Q: The target is a universal stress protein from Haloplanus.

Target sequence: MPRTHLVVVNDGHNLHSALDYTCETFPDDTIVGLYVDTADDGPRSIRWDDSATPATDWIDGHREEARRHFDDAQAVADKYGVTLETVAAFGKLTDVIRQYCTQHSITTVIVGTADRDAFSSYVVADDVTRIANTAPVPVVVV

Starting minibinder: MDISELLKGFSKDEKRRIQMIALSAAIELSQSGEPYSEEEIKEKIKEILENNDYFDEEDKEIFEKHKDVVVEVVKEFQEKFGYPFFRNN

Predicted complex (target, then binder):
């Protein structure tokens, strides 16, 4: 059976360590990088006067943000000769992970720990705890 | 189909309103984690228009007059993202 691992590549989840671990441990398996966009301000943030296509520009901005995260992740994977698959979604990280795992054959979820010196560290730690408690597959915290 | 083609013939104000309605629905539908049909898109739009104070009576009138156009713009925004909105099957 093919093995597929889902690696969180969101800010604050130490994607470099998570990808180093995953690529070293599962170099022949499929590795999917997951970026989850909360879209915190939603479409109210759109400046309708700034261009001819403001809604499209807003979408493109979110796509570009996801692409930046995937490029950072791929740069790590390149060291191991691994080409990542990528998926992005809107929503809450823990909900997206649970739903993705129920719809796809995911062997393992890999999530990095928070950076030690950031105020966001308690939010990231809470996410890690919720992922570990709700994911229907093994979770590796790196 | 290009959003510009779908909105051909609408005023600048109408185009803005349609796009804002449609984008709001596309975002909320992607966040729900449930599959959706055209009827579910319409129901989400009705919910948004009634519960979100950003939208006014003109927005409601535009949706009632142009339901099919608004639904198609929702689908175009979902496609424009360039990778799947993550959804349960």
């Amino acid at each position: 059976m093919p093995r597929t691992h889902l690696v969180v590549v969101n800010d604050g989840h130490n994607l470099h360590s998570a990808l180093d671990y995953t690529c070293e441990t599962f170099p022949d398996d499929t590795i999917v990088g997951l970026y989850v966009d909360t879209a915190d301000d939603g479409p109210r943030s759109i400046r309708w006067d700034d261009s001819a296509t403001p809604a499209t520009d807003w979408i493109d901005g979110h796509r570009e943000e996801a692409r930046r995260h995937f490029d950072d992740a791929q740069a790590v994977a390149d060291k191991y000769g691994v080409t990542l698959e990528t998926v992005a979604a809107f929503g809450k990280l823990t909900d997206v992970i649970r739903q993705y795992c129920t719809q796809h054959s995911i062997t393992t979820v890999i999530v990095g720990t928070a950076d030690r010196d950031a105020f966001s560290s308690y939010v990231v730690a809470d996410d890690v705890t919720r992922i570990a408690n709700t994911a229907p597959v093994p979770v590796v915290v790196v | 189909m290009d959003i510009s083609e779908l909105l051909k013939g609408f005023s600048k104000d109408e185009k803005r309103r349609i796009q804002m309605i449609a984008l709001s629905a596309a975002i909320e539908l992607s966040q729900s984690g449930e599959p959706y049909s055209e009827e579910e898109i319409k129901e989400k739009i009705k919910e948004i228009l009634e519960n979100n104070d950003y939208f006014d009576e003109e927005d409601k009138e535009i949706f009632e007059k142009h339901k099919d156009v608004v639904v198609e713009v929702v689908k175009e925004f979902q496609e424009k993202f360039g990778y799947p909105f993550f959804r349960n099957n």

A: All structures and effects on binding here are computed, not measured, and reflect how a structure prediction model judges the interface.

Q: What do Phe81Met, Phe85Trp and Phe86Trp do to the binder?

A: The modelled interface improves, and this mutant becomes the template. The binder shifts, with Met81 keeping the old contacts. In the following loop, Trp85 trades target Phe90 for Val87, Gln99, Tyr100, Gln103 and His104, while Trp86 takes up Phe90 and hydrogen-bonds to Ala88, backbone to backbone. The larger rings plausibly cover this surface better, though no substitution is tested alone.

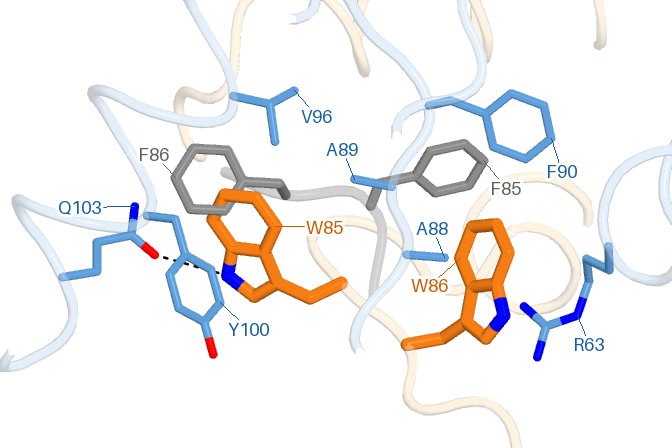
Phe85Trp and Phe86Trp near target Phe90 and Tyr100, with the old binder overlaid on the new pose: old side chains gray, new ones orange, target residues blue. Only one of the repeated predictions is pictured each time, with dashes for its possible hydrogen bonds; only those that persist from model to model count as bonds in the text.

Q: And Trp86Ala with Arg87Pro?

A: The modelled interface deteriorates. Alanine gives up the ring's packing on target Arg63, Ala89 and Phe90, and the backbone bond goes too. Binder position 87 makes little contact either way, so the missing ring is the likelier cause.

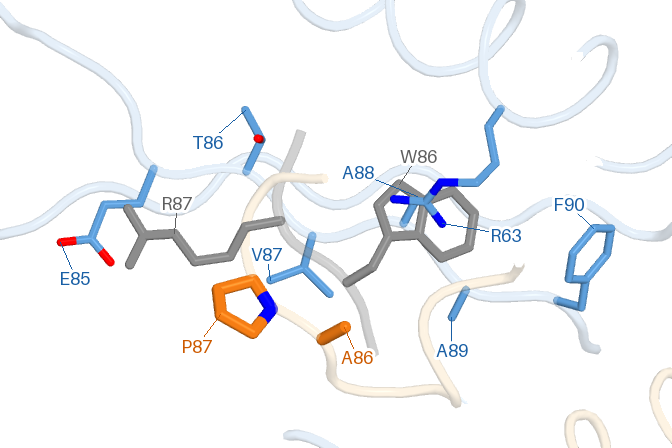
Trp86Ala and Arg87Pro beside target Arg63, Ala88 and Phe90.

Q: How about Arg16Trp, Leu23Phe and Ser24Phe, in helix 2?

A: The deterioration is severe, and the binder cannot be placed reliably. In the template, Arg16 lies against target Trp48, and Leu23 against Pro43, Trp58 and Ile59. Three added rings may overcrowd this face.

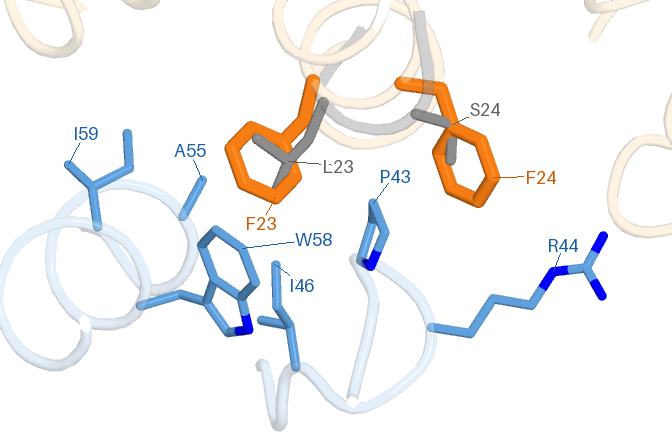
Leu23Phe and Ser24Phe near target Pro43 and Trp58.

Q: Arg16Tyr, Leu23Ile and Gly82Glu?

A: The interface deteriorates in the model. Tyr16 and Ile23 still meet target Trp48 and Trp58, respectively, but Glu82 finds no lasting partner, and the binder's nearby Trp86 loses its backbone bond. Replacing a flexible glycine may disturb the loop.

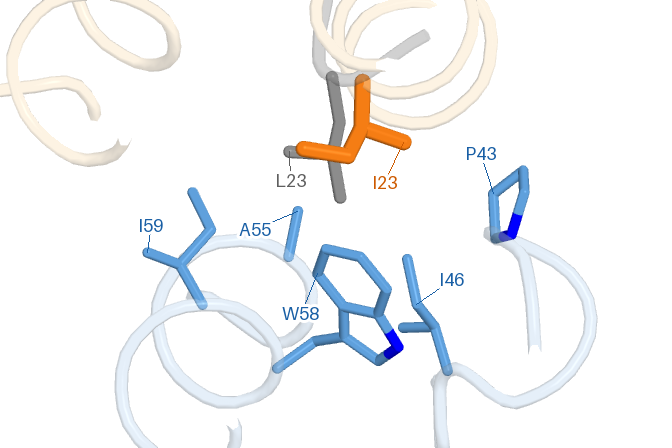
Leu23Ile among target Ile46, Trp58 and Ile59.

Q: What follows from Met20Gln, Ser24Thr and Gln31His?

A: The modelled interface improves, so all three enter the template. His31, in helix 2, keeps target Gly91 and adds Lys92 and a hydrogen bond to the Thr38 backbone. Gln20 retains only target Trp48, and Thr24, like serine, just grazes Pro43. Binder Arg87 also gains a hydrogen bond to target Tyr100. The new polar contacts may outweigh the lost methionine packing.

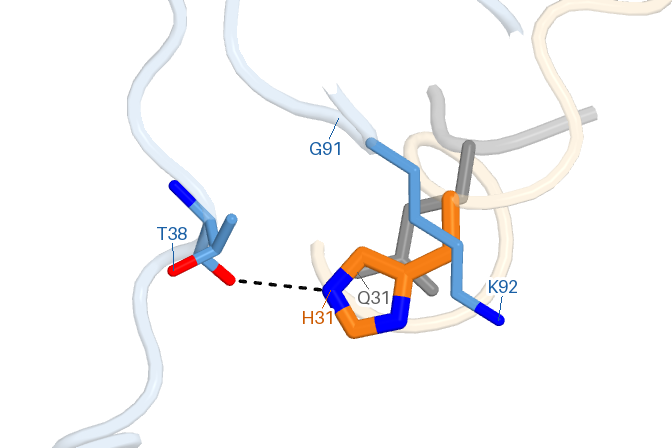
Gln31His with target Thr38, Gly91 and Lys92.

Q: Ile27Met, Phe77His and Gly82Pro?

A: A large deterioration is predicted. Met27 swaps target Ala39 for Phe90 and Pro82 meets Arg63, but His77, in helix 5, largely loses phenylalanine's hold on target Ala55 and Ile59. The binder shifts, breaking its His31 hydrogen bond. Histidine may be too polar for that patch.

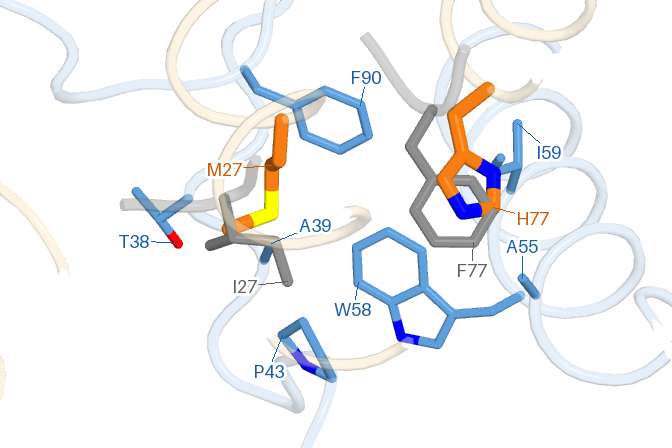
Ile27Met and Phe77His near target Ala55, Trp58 and Ile59.

Q: What about Arg16Asp with Ile27Val?

A: The modelled interface deteriorates. Val27 stays on target Trp58, exchanging Ala39 for Pro43, whereas Asp16 hardly reaches Trp48. A short, negative side chain is probably a poor stand-in for arginine against an aromatic ring.

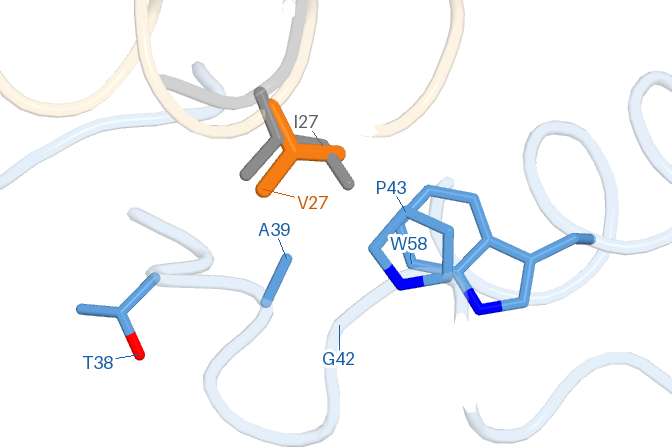
Ile27Val near target Ala39, Pro43 and Trp58.

Q: And Trp85Glu with Trp86Glu?

A: Here the modelled interface deteriorates sharply. Glu85 holds nothing steadily, and Glu86 exchanges its packing and backbone bond for a salt bridge to target Arg63. That charge pair apparently cannot replace two broad rings.

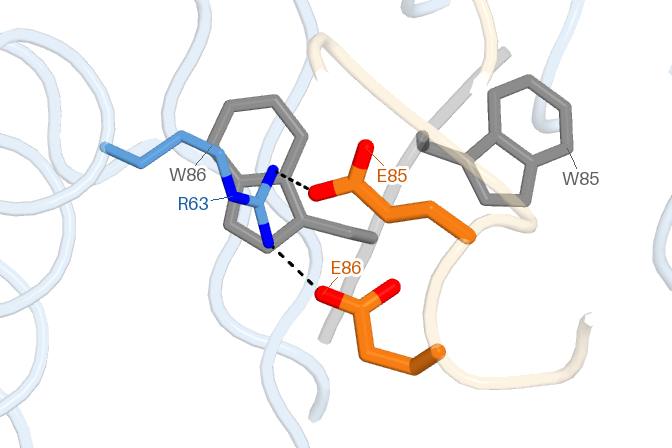
Trp85Glu and Trp86Glu near target Arg63, with the old binder overlaid on the new pose.

Q: Gly33Ser, Gly82Leu and Arg87Met?

A: The prediction is a steep deterioration. Ser33 loses glycine's backbone bond to target Gln99, and Leu82 makes no stable contact. Met87 gains a backbone bond to target Thr86 but cannot reproduce arginine's salt bridge to Glu85 or hydrogen bond to Tyr100. Both the glycines' flexibility and the charge may matter.

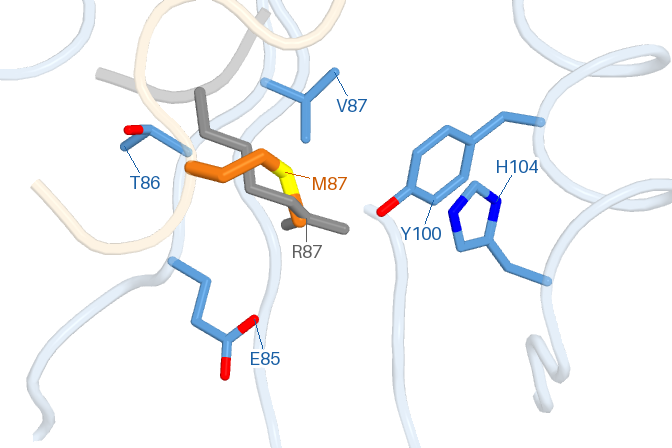
Arg87Met beside target Glu85, Thr86 and Tyr100.

Q: How does Phe77Glu with Trp85Asp fare?

A: The modelled interface deteriorates drastically, leaving no dependable placement. Acids replace the rings that covered target Ala55 and Ile59 and the patch around Tyr100, where burying a charge is probably costly.

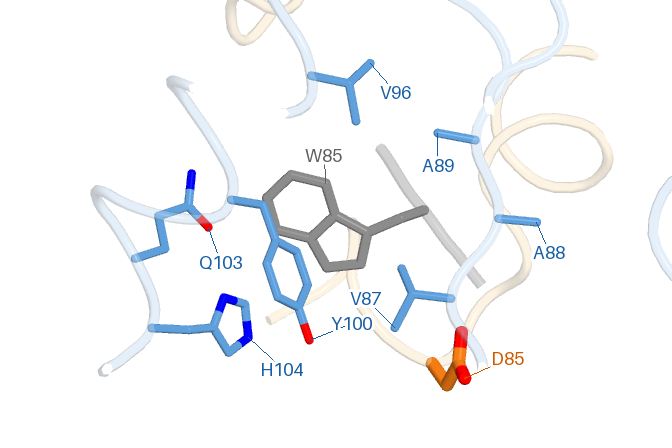
Trp85Asp, overlaid on the template's pose, near target Val87, Tyr100 and His104.

Q: Gln20Met, Trp85Tyr and Arg87Phe?

A: These bring a large deterioration in the model. Met20 regains target Pro43. Tyr85 meets target Val96 and bonds to the Tyr100 backbone, but covers much less than tryptophan, while Phe87 keeps target Val87 without arginine's polar links. Aromatic character alone seems insufficient in this loop.

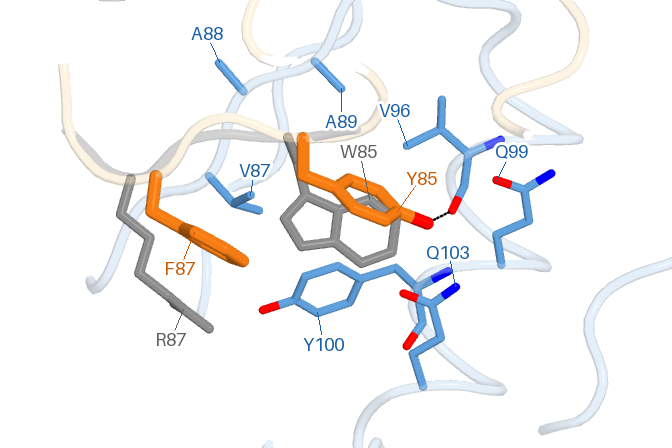
Trp85Tyr and Arg87Phe near target Val87, Val96 and Tyr100.

Q: Pro35Ser, Asn52His and Phe77Leu?

A: The modelled interface is about the same, and the template stays. Leu77 preserves the packing on target Ala55 and Ile59, suggesting that a nonpolar side chain suffices. Ser35 loses only a marginal contact. His52 drops the hydrogen bond to target Arg44, and salt bridges to Arg44 and Arg98 vanish, at little apparent net cost.

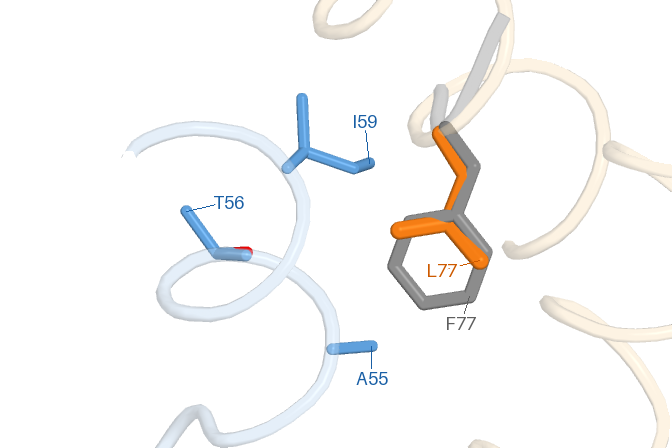
Phe77Leu against target Ala55 and Ile59.

Q: What of Ser30Ala, Arg87Pro and Asn88Arg?

A: The modelled interface deteriorates greatly. Ala30 still rests on target Phe90, but Pro87 and Arg88 disengage, forfeiting links to target Phe70, Glu85, Thr86 and Tyr100. The binder shifts, perhaps because its tail has lost these anchors.

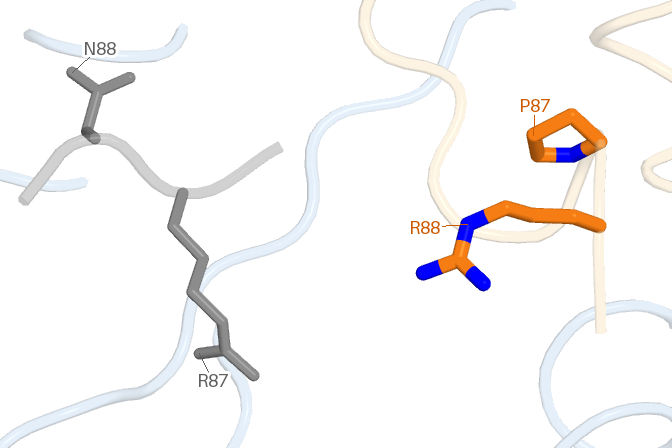
Arg87Pro and Asn88Arg, with the old binder overlaid on the new pose and no target residue close enough to draw.

Q: Leu23Arg, Ser32Asp and Trp85Asn?

A: Deterioration is severe, with no trustworthy model of the complex. Ser32 had little contact to lose, but Leu23 sat on target Ala55, Trp58 and Ile59, and Trp85 on the Tyr100 patch. Charged or small polar replacements probably undermine both sites.

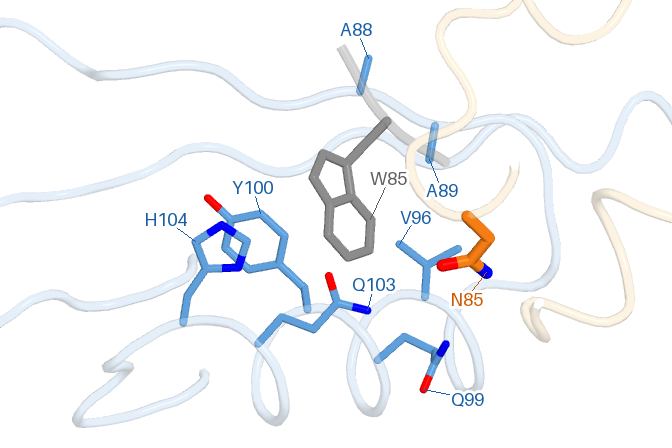
Trp85Asn, overlaid on the template's pose, near target Gln99, Tyr100 and His104.

Q: And Ser30Gly, Lys46Arg and Asn88Leu?

A: The modelled interface deteriorates, although Leu88 adds packing on target Ala66 and Arg67. Binder position 46 stays out of contact, and Gly30 loses target Phe90. Glycine might also loosen helix 2, but the contacts do not settle the cause.

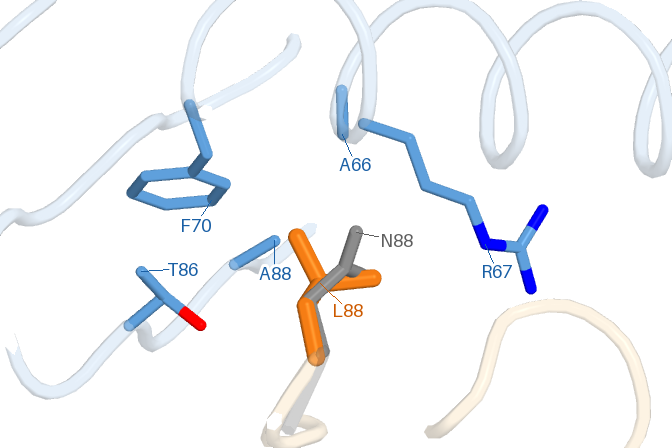
Asn88Leu among target Ala66, Arg67 and Phe70.

Q: Ile27Tyr with Met81Val?

A: A major deterioration shows in the model. Tyr27 reaches target Phe90, but binder Ser30 loses that contact and His31 its hydrogen bond. Val81 gives up methionine's packing on target Ile59 and Phe90. Tyrosine may be too bulky, valine too short, or both.

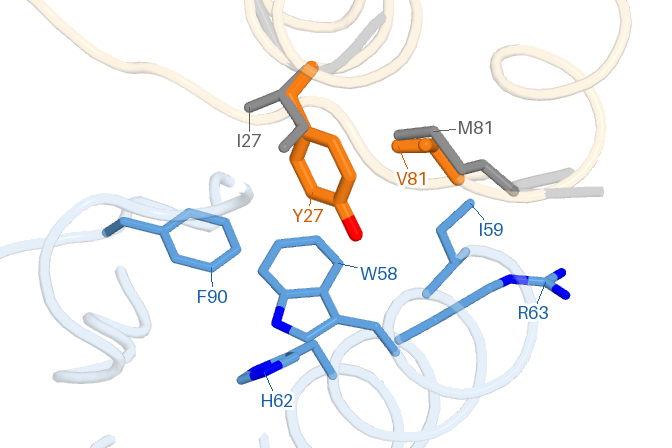
Ile27Tyr and Met81Val near target Trp58, Ile59 and Phe90, with the old binder overlaid on the new pose.

Q: Ile27Val with Asn52Asp?

A: The modelled interface improves, making this the template. In a binder loop, Asp52 turns a hydrogen bond with target Arg44 into a salt bridge, taking over from its neighbor Asp53. Val27 keeps target Trp58, while binder Ile3 gains target Ala52, and Lys12 and Lys15 gain target Asp50. Since Val27 also appears in a poorer mutant, the charge pairing is a plausible, unproven explanation.

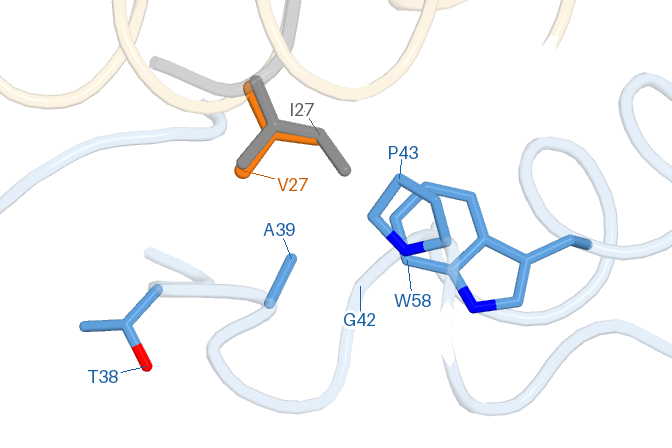
Ile27Val beside target Ala39 and Trp58.

Q: Ser4Glu with Tyr83Asn?

A: The interface deteriorates in the prediction. Neither position held the target steadily before, and Asn83 only brushes target Phe90. The new contacts of binder Ile3, Lys12 and Lys15 disappear, so the effect looks indirect.

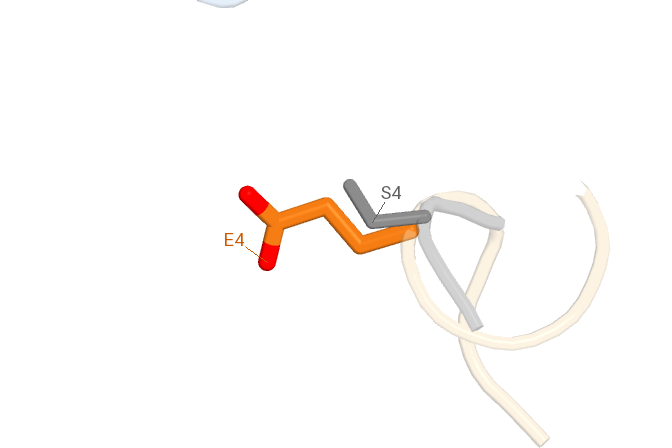
Ser4Glu, with no target residue close enough to draw.

Q: His31Lys, Pro84Asp and Asn88Arg?

A: The modelled interface deteriorates as the binder shifts. Lys31 lies on target Phe90 and Gly91 but lacks histidine's bond to Thr38. Asp84 makes no lasting contact, and Arg88 loses target Phe70 and the Thr86 hydrogen bond. New hydrogen bonds from binder Gln20 apparently do not compensate.

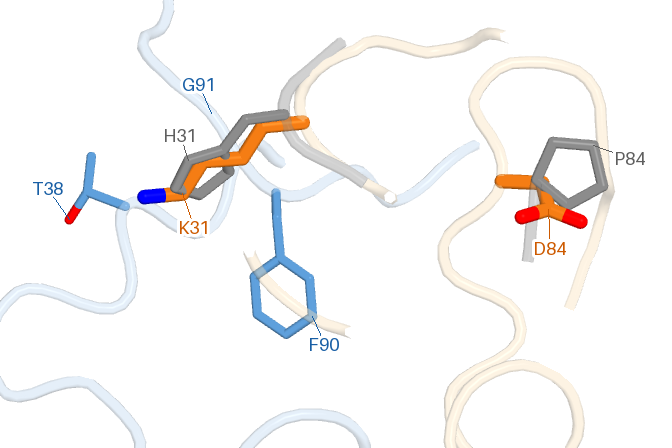
His31Lys and Pro84Asp near target Thr38, Phe90 and Gly91, with the old binder overlaid on the new pose.

Q: Which design is best overall?

A: The template carrying Met20Gln, Ser24Thr, Ile27Val, Gln31His, Asn52Asp, Phe81Met, Phe85Trp and Phe86Trp. Its interface is confidently modelled and far better than the starting one.

Final sequence: MDISELLKGFSKDEKRRIQQIALTAAVELSHSGEPYSEEEIKEKIKEILENDDYFDEEDKEIFEKHKDVVVEVVKEFQEKMGYPWWRNN

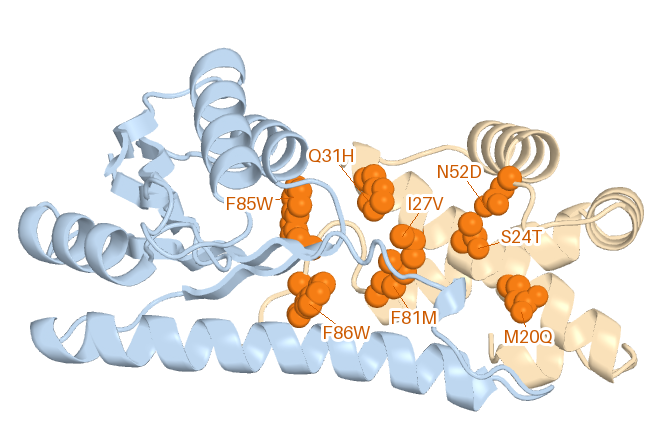
The final complex, with the target pale blue, the binder pale orange and side chains that differ from the start as orange spheres.

Q: What does this target want from a binder?

A: The predictions favor two well-packed regions, though grouped substitutions leave individual roles uncertain. In the binder's tail, Trp85 covers the target's Tyr100 patch and Trp86 lies over target Ala88 to Phe90. On the binder's helices, Leu23, a modest aliphatic residue at 27, phenylalanine or leucine at 77, and Met81 cover target Ala55, Trp58, Ile59 and Phe90.

Around these, the models favor binder Arg16 against target Trp48, His31 bonding to target Thr38, Asp52 pairing with target Arg44, Arg87 reaching target Glu85 and Tyr100, and Asn88 beside target Thr86. They disfavor mutants that shrink the tryptophans, put charges on the nonpolar patches, crowd helix 2 with rings, or replace the binder's Gly33 or Gly82.